# Shaping a nanobody against a DUF6950 domain-containing protein

Our target was a DUF6950 domain-containing protein, or possibly one domain of it: MIRVSDWETRLSEYIAAMRLEPFAWGQNDCCTFSAGAIEAITGTDPMPEFRGKYDTALGAARTLDGKTLEEVLDAKFDEIPIGFAQRGDLAMFDGCVGVIGGDYGWFVSEDGLERIKRPLWDKAWGVGRG

And here is the nanobody we started from: QVQLQESGGGLVQAGGSLRLSCAASGNIDSFFVTGWYRQAPGKEREFVAGINLFGRIRYADSVKGRFTISRDNAKNTVYLQMNSLKPEDTAVYYCAVARLARFNREEDYKYWGQGTQVTVSS

The predicted pose of the binder on its target:
């Protein structure tokens, strides 16, 4: 995957559009939110198997097909040191994925996006860092 | 509606082991996180361990290395294996479920079990 030339603007517009969206499995959860951000940045949905395929937490878990979310992300992206992760890359916190905005990541919550600071992240992956 | 039933509590000598179970029934499909909390007499309820459906596990520092949380998806049951028990582990243990939660954010948990007493004698 390669970032499009105006990826910064597309990411900013995507985050603004999603900022207050309520949580909903299969529509706005950590996988679909992050996939939408990557699609904004690169033009490609990296996780099409998640979009619109379930509407419960159990349905989301079944989509992982016996793997952890971390394992699924390791197969799709290259891990990078958290200290080198930049805006538009991915971060993990408590087993859920979010999108790096700077010294914090955007993560879905019940009533919109929550900011989780870099020291709390468990792992990071590069997106389109060709 | 979700019903949670804890079992496996009891009296045990210091250094002993117990295995707690949290069996869940009802409309459980939307509950992503299961947590174990405990409350000793005169103290606030505290996080012990949590597990989510994406395979992430977290422990409180006080139990790390001694307790193990696991999930049996076929039975909708979460287990807490408690080894090397200390008198300080004496408490009522509760399991709880949340739709979406950071593991140790107690206010996010919507349904709670009735609790099971664990007593560790010295």
């Amino acid at each position: 995957m390669i970032r499009v030339s105006d990826w910064e603007t597309r990411l900013s517009e995507y985050i603004a559009a999603m900022r207050l969206e309520p949580f909903a499995w299969g529509q706005n959860d950590c996988c679909t939110f992050s996939a939408g951000a990557i699609e904004a940045i690169t033009g490609t949905d990296p996780m099409p198997e998640f979009r619109g395929k379930y509407d419960t937490a159990l349905g989301a878990a079944r989509t992982l097909d016996g793997k952890t979310l971390e394992e699924v992300l390791d197969a799709k992206f290259d891990e990078i040191p958290i200290g080198f992760a930049q805006r538009g890359d991915l971060a993990m916190f408590d087993g859920c994925v979010g999108v790096i905005g700077g010294d914090y990541g955007w993560f879905v919550s019940e009533d919109g996006l929550e900011r989780i600071k870099r020291p709390l992240w468990d792992k990071a992956w590069g997106v389109g860092r060709g | 509606q979700v019903q949670l039933q804890e079992s496996g509590g009891g009296l045990v000598q210091a250094g002993g082991s117990l295995r707690l179970s949290c069996a869940a029934s009802g409309n459980i499909d939307s509950f992503f996180v299961t947590g174990w909390y405990r409350q000793a007499p005169g103290k606030e309820r505290e996080f012990v361990a949590g597990i989510n459906l994406f395979g992430r596990i977290r422990y409180a520092d006080s139990v790390k290395g001694r307790f193990t949380i696991s999930r049996d998806n076929a039975k909708n049951t979460v287990y807490l294996q408690m080894n090397s028990l200390k008198p300080e582990d004496t408490a009522v243990y509760y399991c709880a479920v949340a739709r979406l939660a950071r593991f140790n954010r107690e206010e996010d948990y919507k349904y709670w079990g009735q609790g099971t007493q664990v007593t560790v004698s010295s």

Let's look at the site. The binder's F54 sat in a hydrophobic pocket lined by target residues including W25, C30, L64 and L69. CDR1 lay against the target's T56 to L58, while binder arginines paired with the acidic D94, E110, E114 and D122. Numbering runs sequentially along each chain, without an antibody scheme.

Every structure and effect on binding came from a model's prediction, and none was measured. Each candidate was built on, and compared with, the best design so far, the incumbent.

## 1. F54W

We began in CDR2 with F54W, which came out far behind in the prediction. Tryptophan touched the same pocket residues but lost the backbone hydrogen bond to the target's L69. Its double ring may have been too bulky to sit comfortably. The starting design stayed.

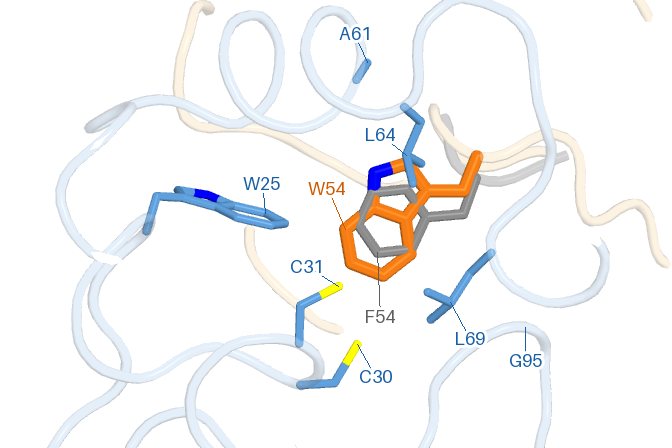
F54W, with the old side chain gray, the new one orange, and target residues including W25, L64 and L69 blue. Dashes in these pictures mark polar contacts in a single prediction; the text goes by what most predictions agree on, which may be fewer bonds.

## 2. L100Q and F103I

Next came L100Q and F103I together in CDR3, and the modelled interface improved. Q100 touched the target's F23, giving up leucine's contacts with S109 and E110. I103 still rested against the target's D94 and added a hydrogen bond to it through its own backbone. That bond may have helped, but we cannot credit either replacement alone. Both entered the incumbent.

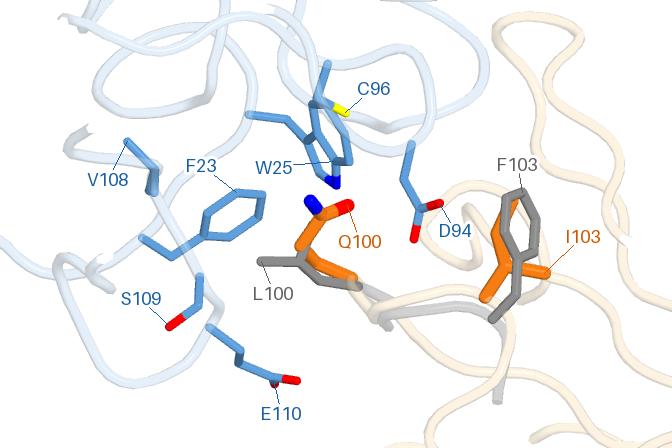
L100Q and F103I among target residues including F23, D94, S109 and E110.

## 3. F31I

F31I, in CDR1, was computed to be favorable and was carried forward. Either side chain only grazed the target's A57. Elsewhere, the binder's L53 gained contact with the target's A61, and its F54 with W25 and C30, so a smaller residue perhaps helped indirectly by letting the loops settle.

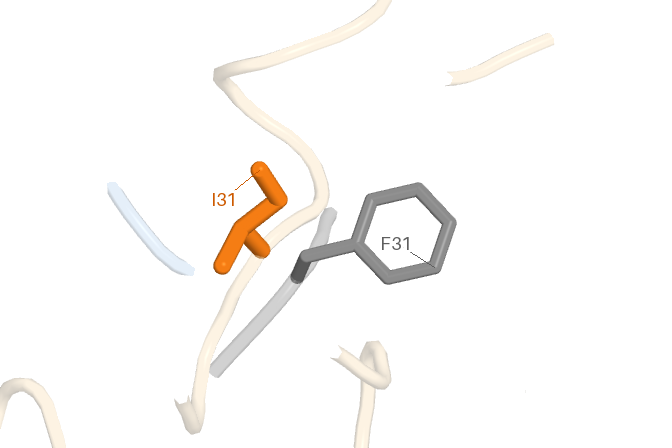
F31I, with no target residue near enough to draw.

## 4. R102K

With R102K in CDR3, the prediction was essentially unchanged. Lysine preserved arginine's contact with the target's F93 and salt bridge to E114, and added a hydrogen bond to the backbone of V108. Either long, positive side chain apparently served. The incumbent kept arginine.

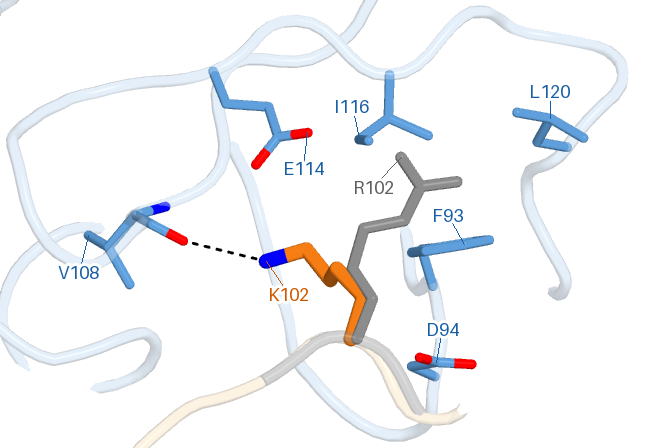
R102K beside target residues including F93, V108 and E114.

## 5. Q100L and R105S

Pairing Q100L with R105S in CDR3 made the candidate less likely to bind, by the model. Glutamine by then touched the target's F23 and S109, and leucine added E110. Serine, short and neutral, lost R105's salt bridge to the target's E114. That loss was a plausible cause, though this pair could not separate the effects.

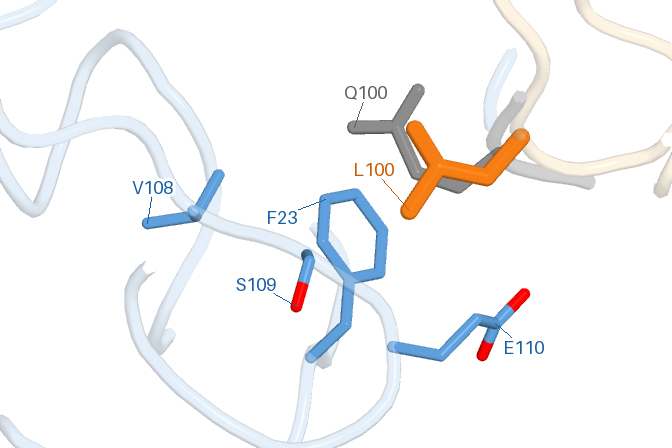
Q100L against the target's F23, V108, S109 and E110.

## 6. I31W

Back in CDR1, I31W was computed to be unfavorable. Tryptophan, like isoleucine, hardly reached the target's A57, and the neighboring binder residue F32 lost its contact with that alanine. Isoleucine had now outdone both aromatics, suggesting that bulk here disturbed the loop.

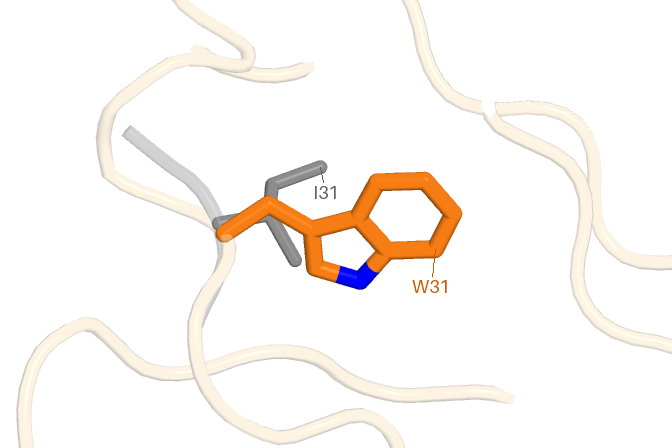
I31W, with no target residue within drawing range.

## 7. R102S

With R102S, the modelled interface deteriorated sharply. Arginine had lain against the target's F93 and paired with E114, whereas serine merely brushed F93 and D94. Given lysine's earlier result, the likely problem was losing reach and charge together.

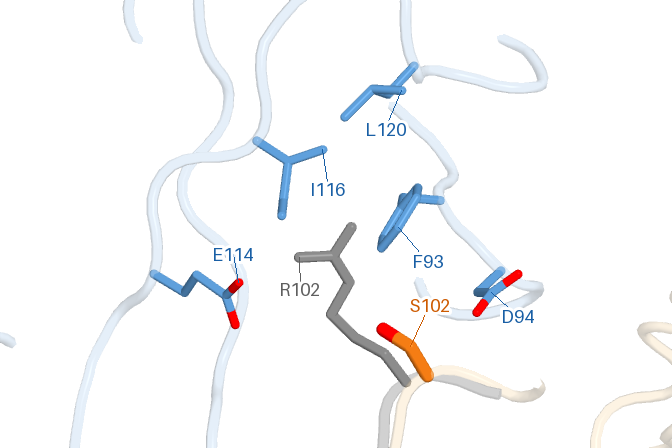
R102S near target residues including F93, D94 and E114.

## 8. F32K and R58K

This candidate combined F32K in CDR1 with R58K in CDR2 and was far less likely to bind, by the model. F32 had nestled against the target's W25, A57 and C96, while R58 formed salt bridges to its D94 and D122. The new complex could not be placed reliably. Burying a charge at position 32 could be costly, but neither replacement was tested alone.

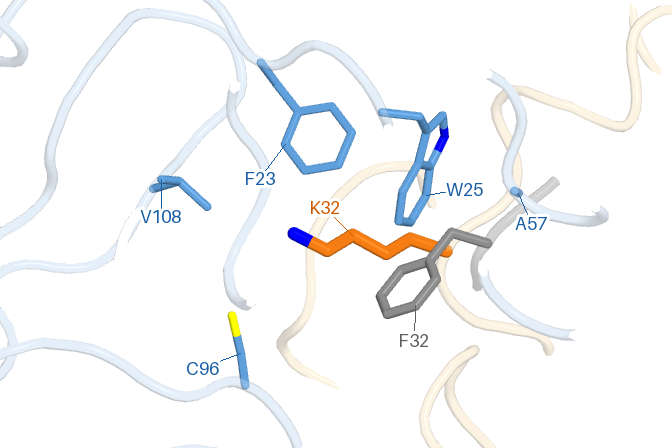
F32K with target residues including W25, A57 and C96.

## 9. S30N

S30N, in CDR1, came out ahead in the prediction. Serine had scarcely met the target's A57. Asparagine hydrogen-bonded to that residue's backbone and leaned on the adjacent T56, so its longer, amide-bearing side chain seemed to close a gap. This became the incumbent.

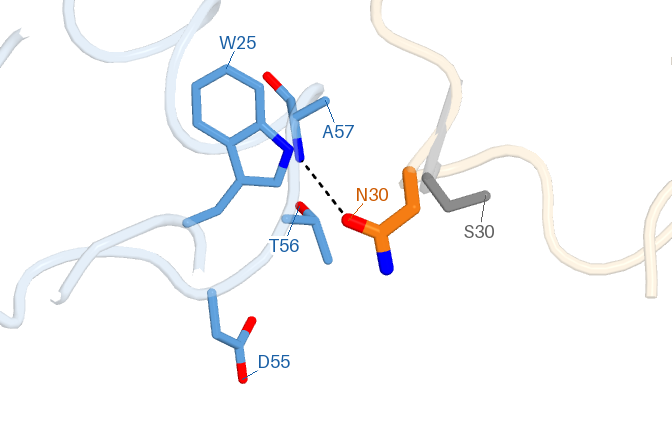
S30N alongside the target's W25, D55, T56 and A57.

## 10. F54Y

F54Y finished about level in the prediction. Tyrosine kept phenylalanine's pocket contacts except the one with the target's A61. The pocket seemed to accept the same ring with a hydroxyl attached, without rewarding it, and phenylalanine stayed.

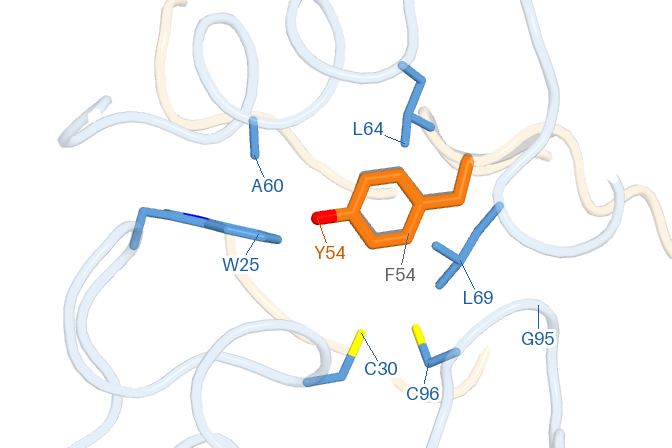
F54Y amid target residues including W25, C30, L64 and L69.

## 11. R102F

The replacement R102F was computed to be unfavorable. Phenylalanine kept contact with the target's F93 and reached D94 and F107, but lost I116 and the salt bridge to E114. The setback was smaller than with serine, suggesting that packing only partly made up for the missing charge.

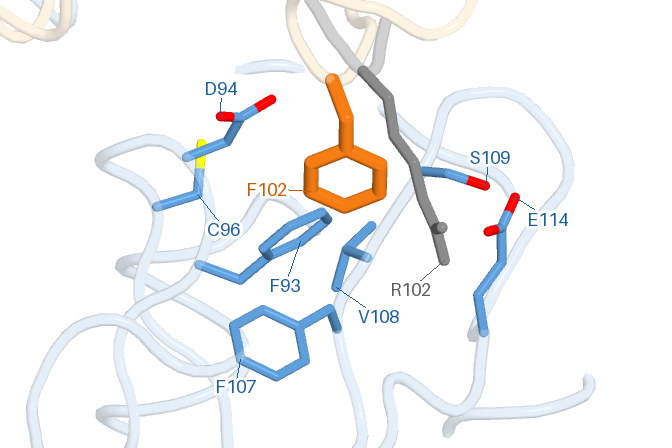
R102F with target residues including F93, D94, F107 and E114.

## 12. F32W

When F32W was tried, the modelled interface deteriorated. Both rings touched the target's W25, A57 and C96, so the local contacts did not explain the result. The binder's R99 did lose contact with the target's F23, perhaps because the larger ring shifted the fit.

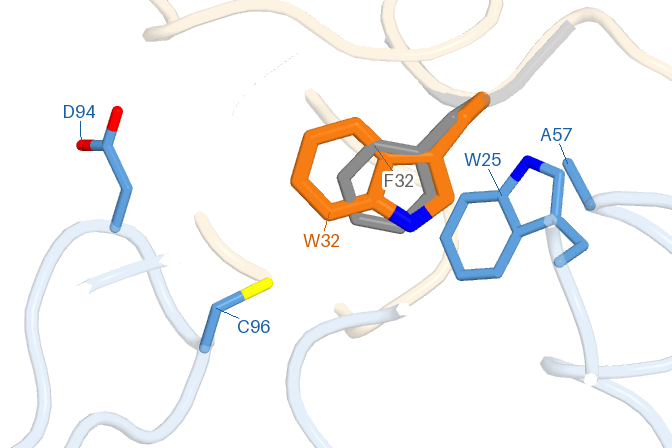
F32W beside the target's W25, A57, D94 and C96.

## 13. R105N

R105N fell behind the incumbent in the prediction. Asparagine made no lasting target contact, and the salt bridge to the target's E114 disappeared, as did the binder's Q100 contact with S109. This single replacement strengthened the inference from candidate 5 that a long, positive residue mattered here.

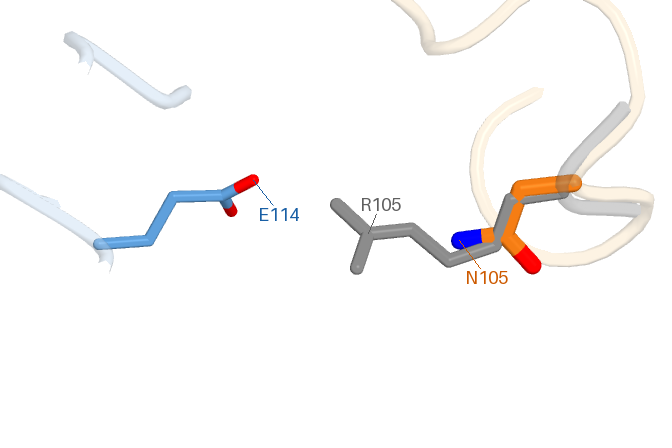
R105N and the target's E114.

## 14. L53Y

In CDR2, L53Y left the nanobody less likely to bind, by the model. Tyrosine touched the target's A57 and A61 just as leucine had, and the contacts offered no clear explanation. Possibly this small, nonpolar helical patch suited an aliphatic side chain better.

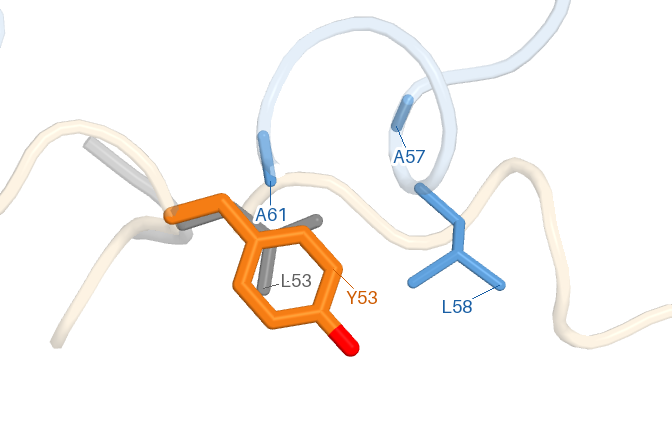
L53Y against the target's A57, L58 and A61.

## 15. I103W

I103W, in CDR3, was computed to be strongly unfavorable. Isoleucine had met the target's D94 through packing and a backbone hydrogen bond. With tryptophan, the model found no dependable arrangement of the complex. Since phenylalanine and isoleucine had both been accommodated, excess size was a reasonable guess.

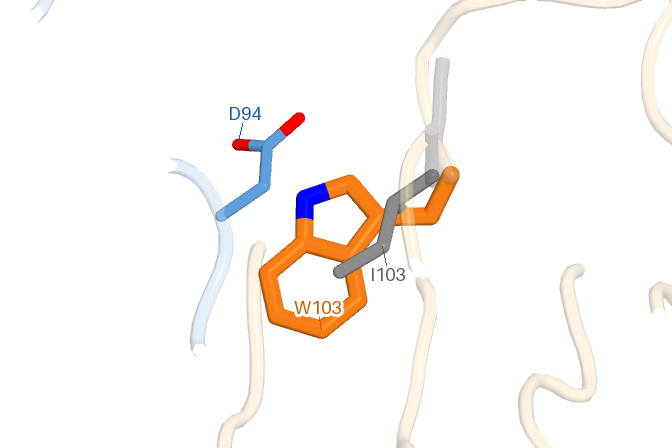
I103W and the target's D94.

## 16. F32Y

F32Y came out far behind in the prediction. Tyrosine retained the target's W25 but lost A57 and C96, and the binder's D29 and F54 lost packing against the target's L58 and L69, respectively. A snug, nonpolar site with no room for a hydroxyl would fit this result, as well as those involving tryptophan and lysine.

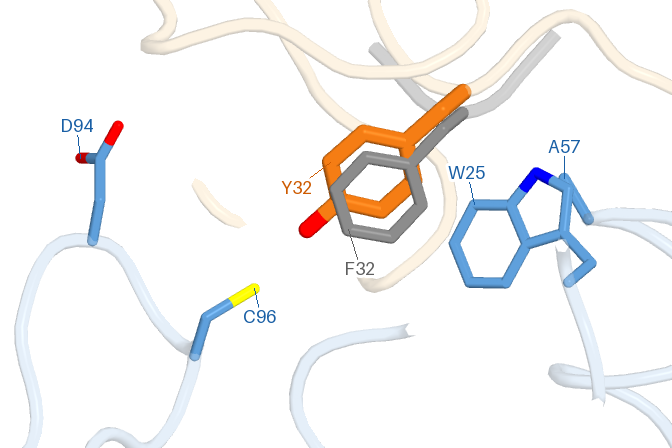
F32Y near the target's W25, A57, D94 and C96.

## 17. F54L

With F54L, the candidate became much less likely to bind, by the model. Phenylalanine had spanned the target's pocket from W25 to L69, but the leucine complex was too uncertain for its contacts to be read. Hydrophobicity alone seemed insufficient, and the series pointed to a single aromatic ring.

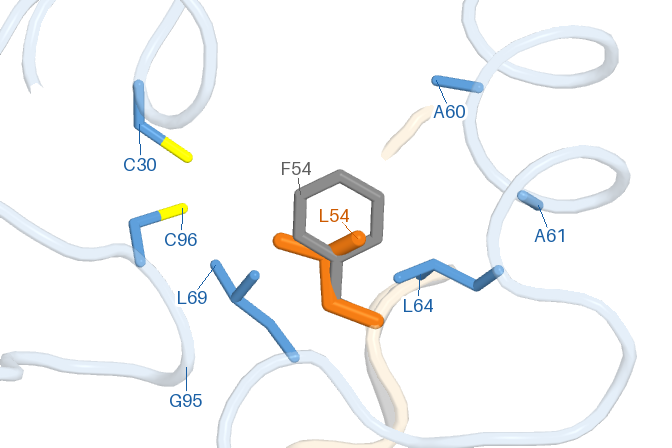
F54L among target residues including C30, A60, L64 and L69.

## 18. R58Q

R58Q, in CDR2, made little difference to the prediction. Glutamine traded arginine's salt bridges with the target's D94 and D122 for a hydrogen bond to D94. Charge here appeared dispensable, perhaps because the binder's R56 still paired with the target's D122. The incumbent remained.

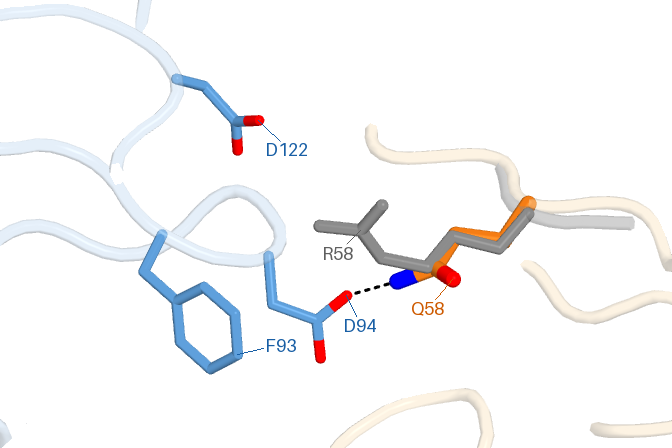
R58Q beside the target's F93, D94 and D122.

## The resulting design

The best design overall was candidate 9, carrying S30N, F31I, L100Q and F103I: QVQLQESGGGLVQAGGSLRLSCAASGNIDNIFVTGWYRQAPGKEREFVAGINLFGRIRYADSVKGRFTISRDNAKNTVYLQMNSLKPEDTAVYYCAVARQARINREEDYKYWGQGTQVTVSS

It came out far ahead of the start in the prediction, and its interface was modelled with confidence.

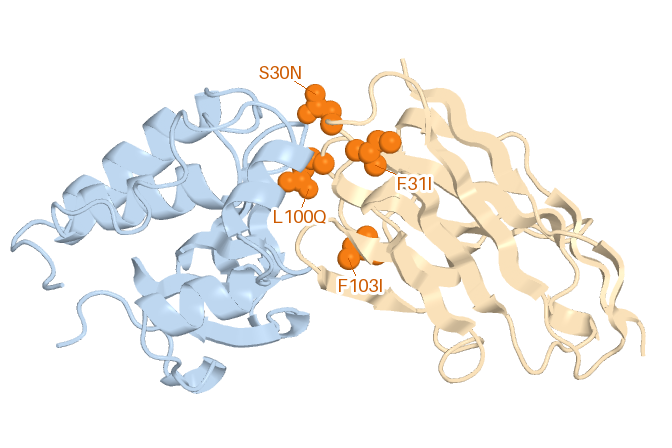
The final complex, with the target pale blue, the binder pale orange, and side chains changed from the start as orange spheres.

## What this target wants

So what should we take away? The predictions favored a closely fitted hydrophobic center. Binder position 54 needed a single aromatic ring, phenylalanine or tyrosine, in the target's pocket. Position 32 did best with phenylalanine against the target's W25, A57 and C96, and leucine outdid tyrosine at 53.

Around that center, they favored long, positive side chains facing the target's E114: arginine or lysine at binder position 102, and arginine at 105. At 58, neutral glutamine sufficed. They also favored asparagine at 30, reaching the target's backbone, isoleucine at 31, and Q100 with I103 as a pair. The binder's D29, N52, R56 and R99 supplied further polar contacts but were never varied.

Finally, the predictions argued against tryptophan at binder positions 31, 32, 54 and 103, tyrosine at 32, leucine at 54, and neutral residues at 102 or 105. Against this target, matching size and charge to each spot counted for more in the model than adding bulk.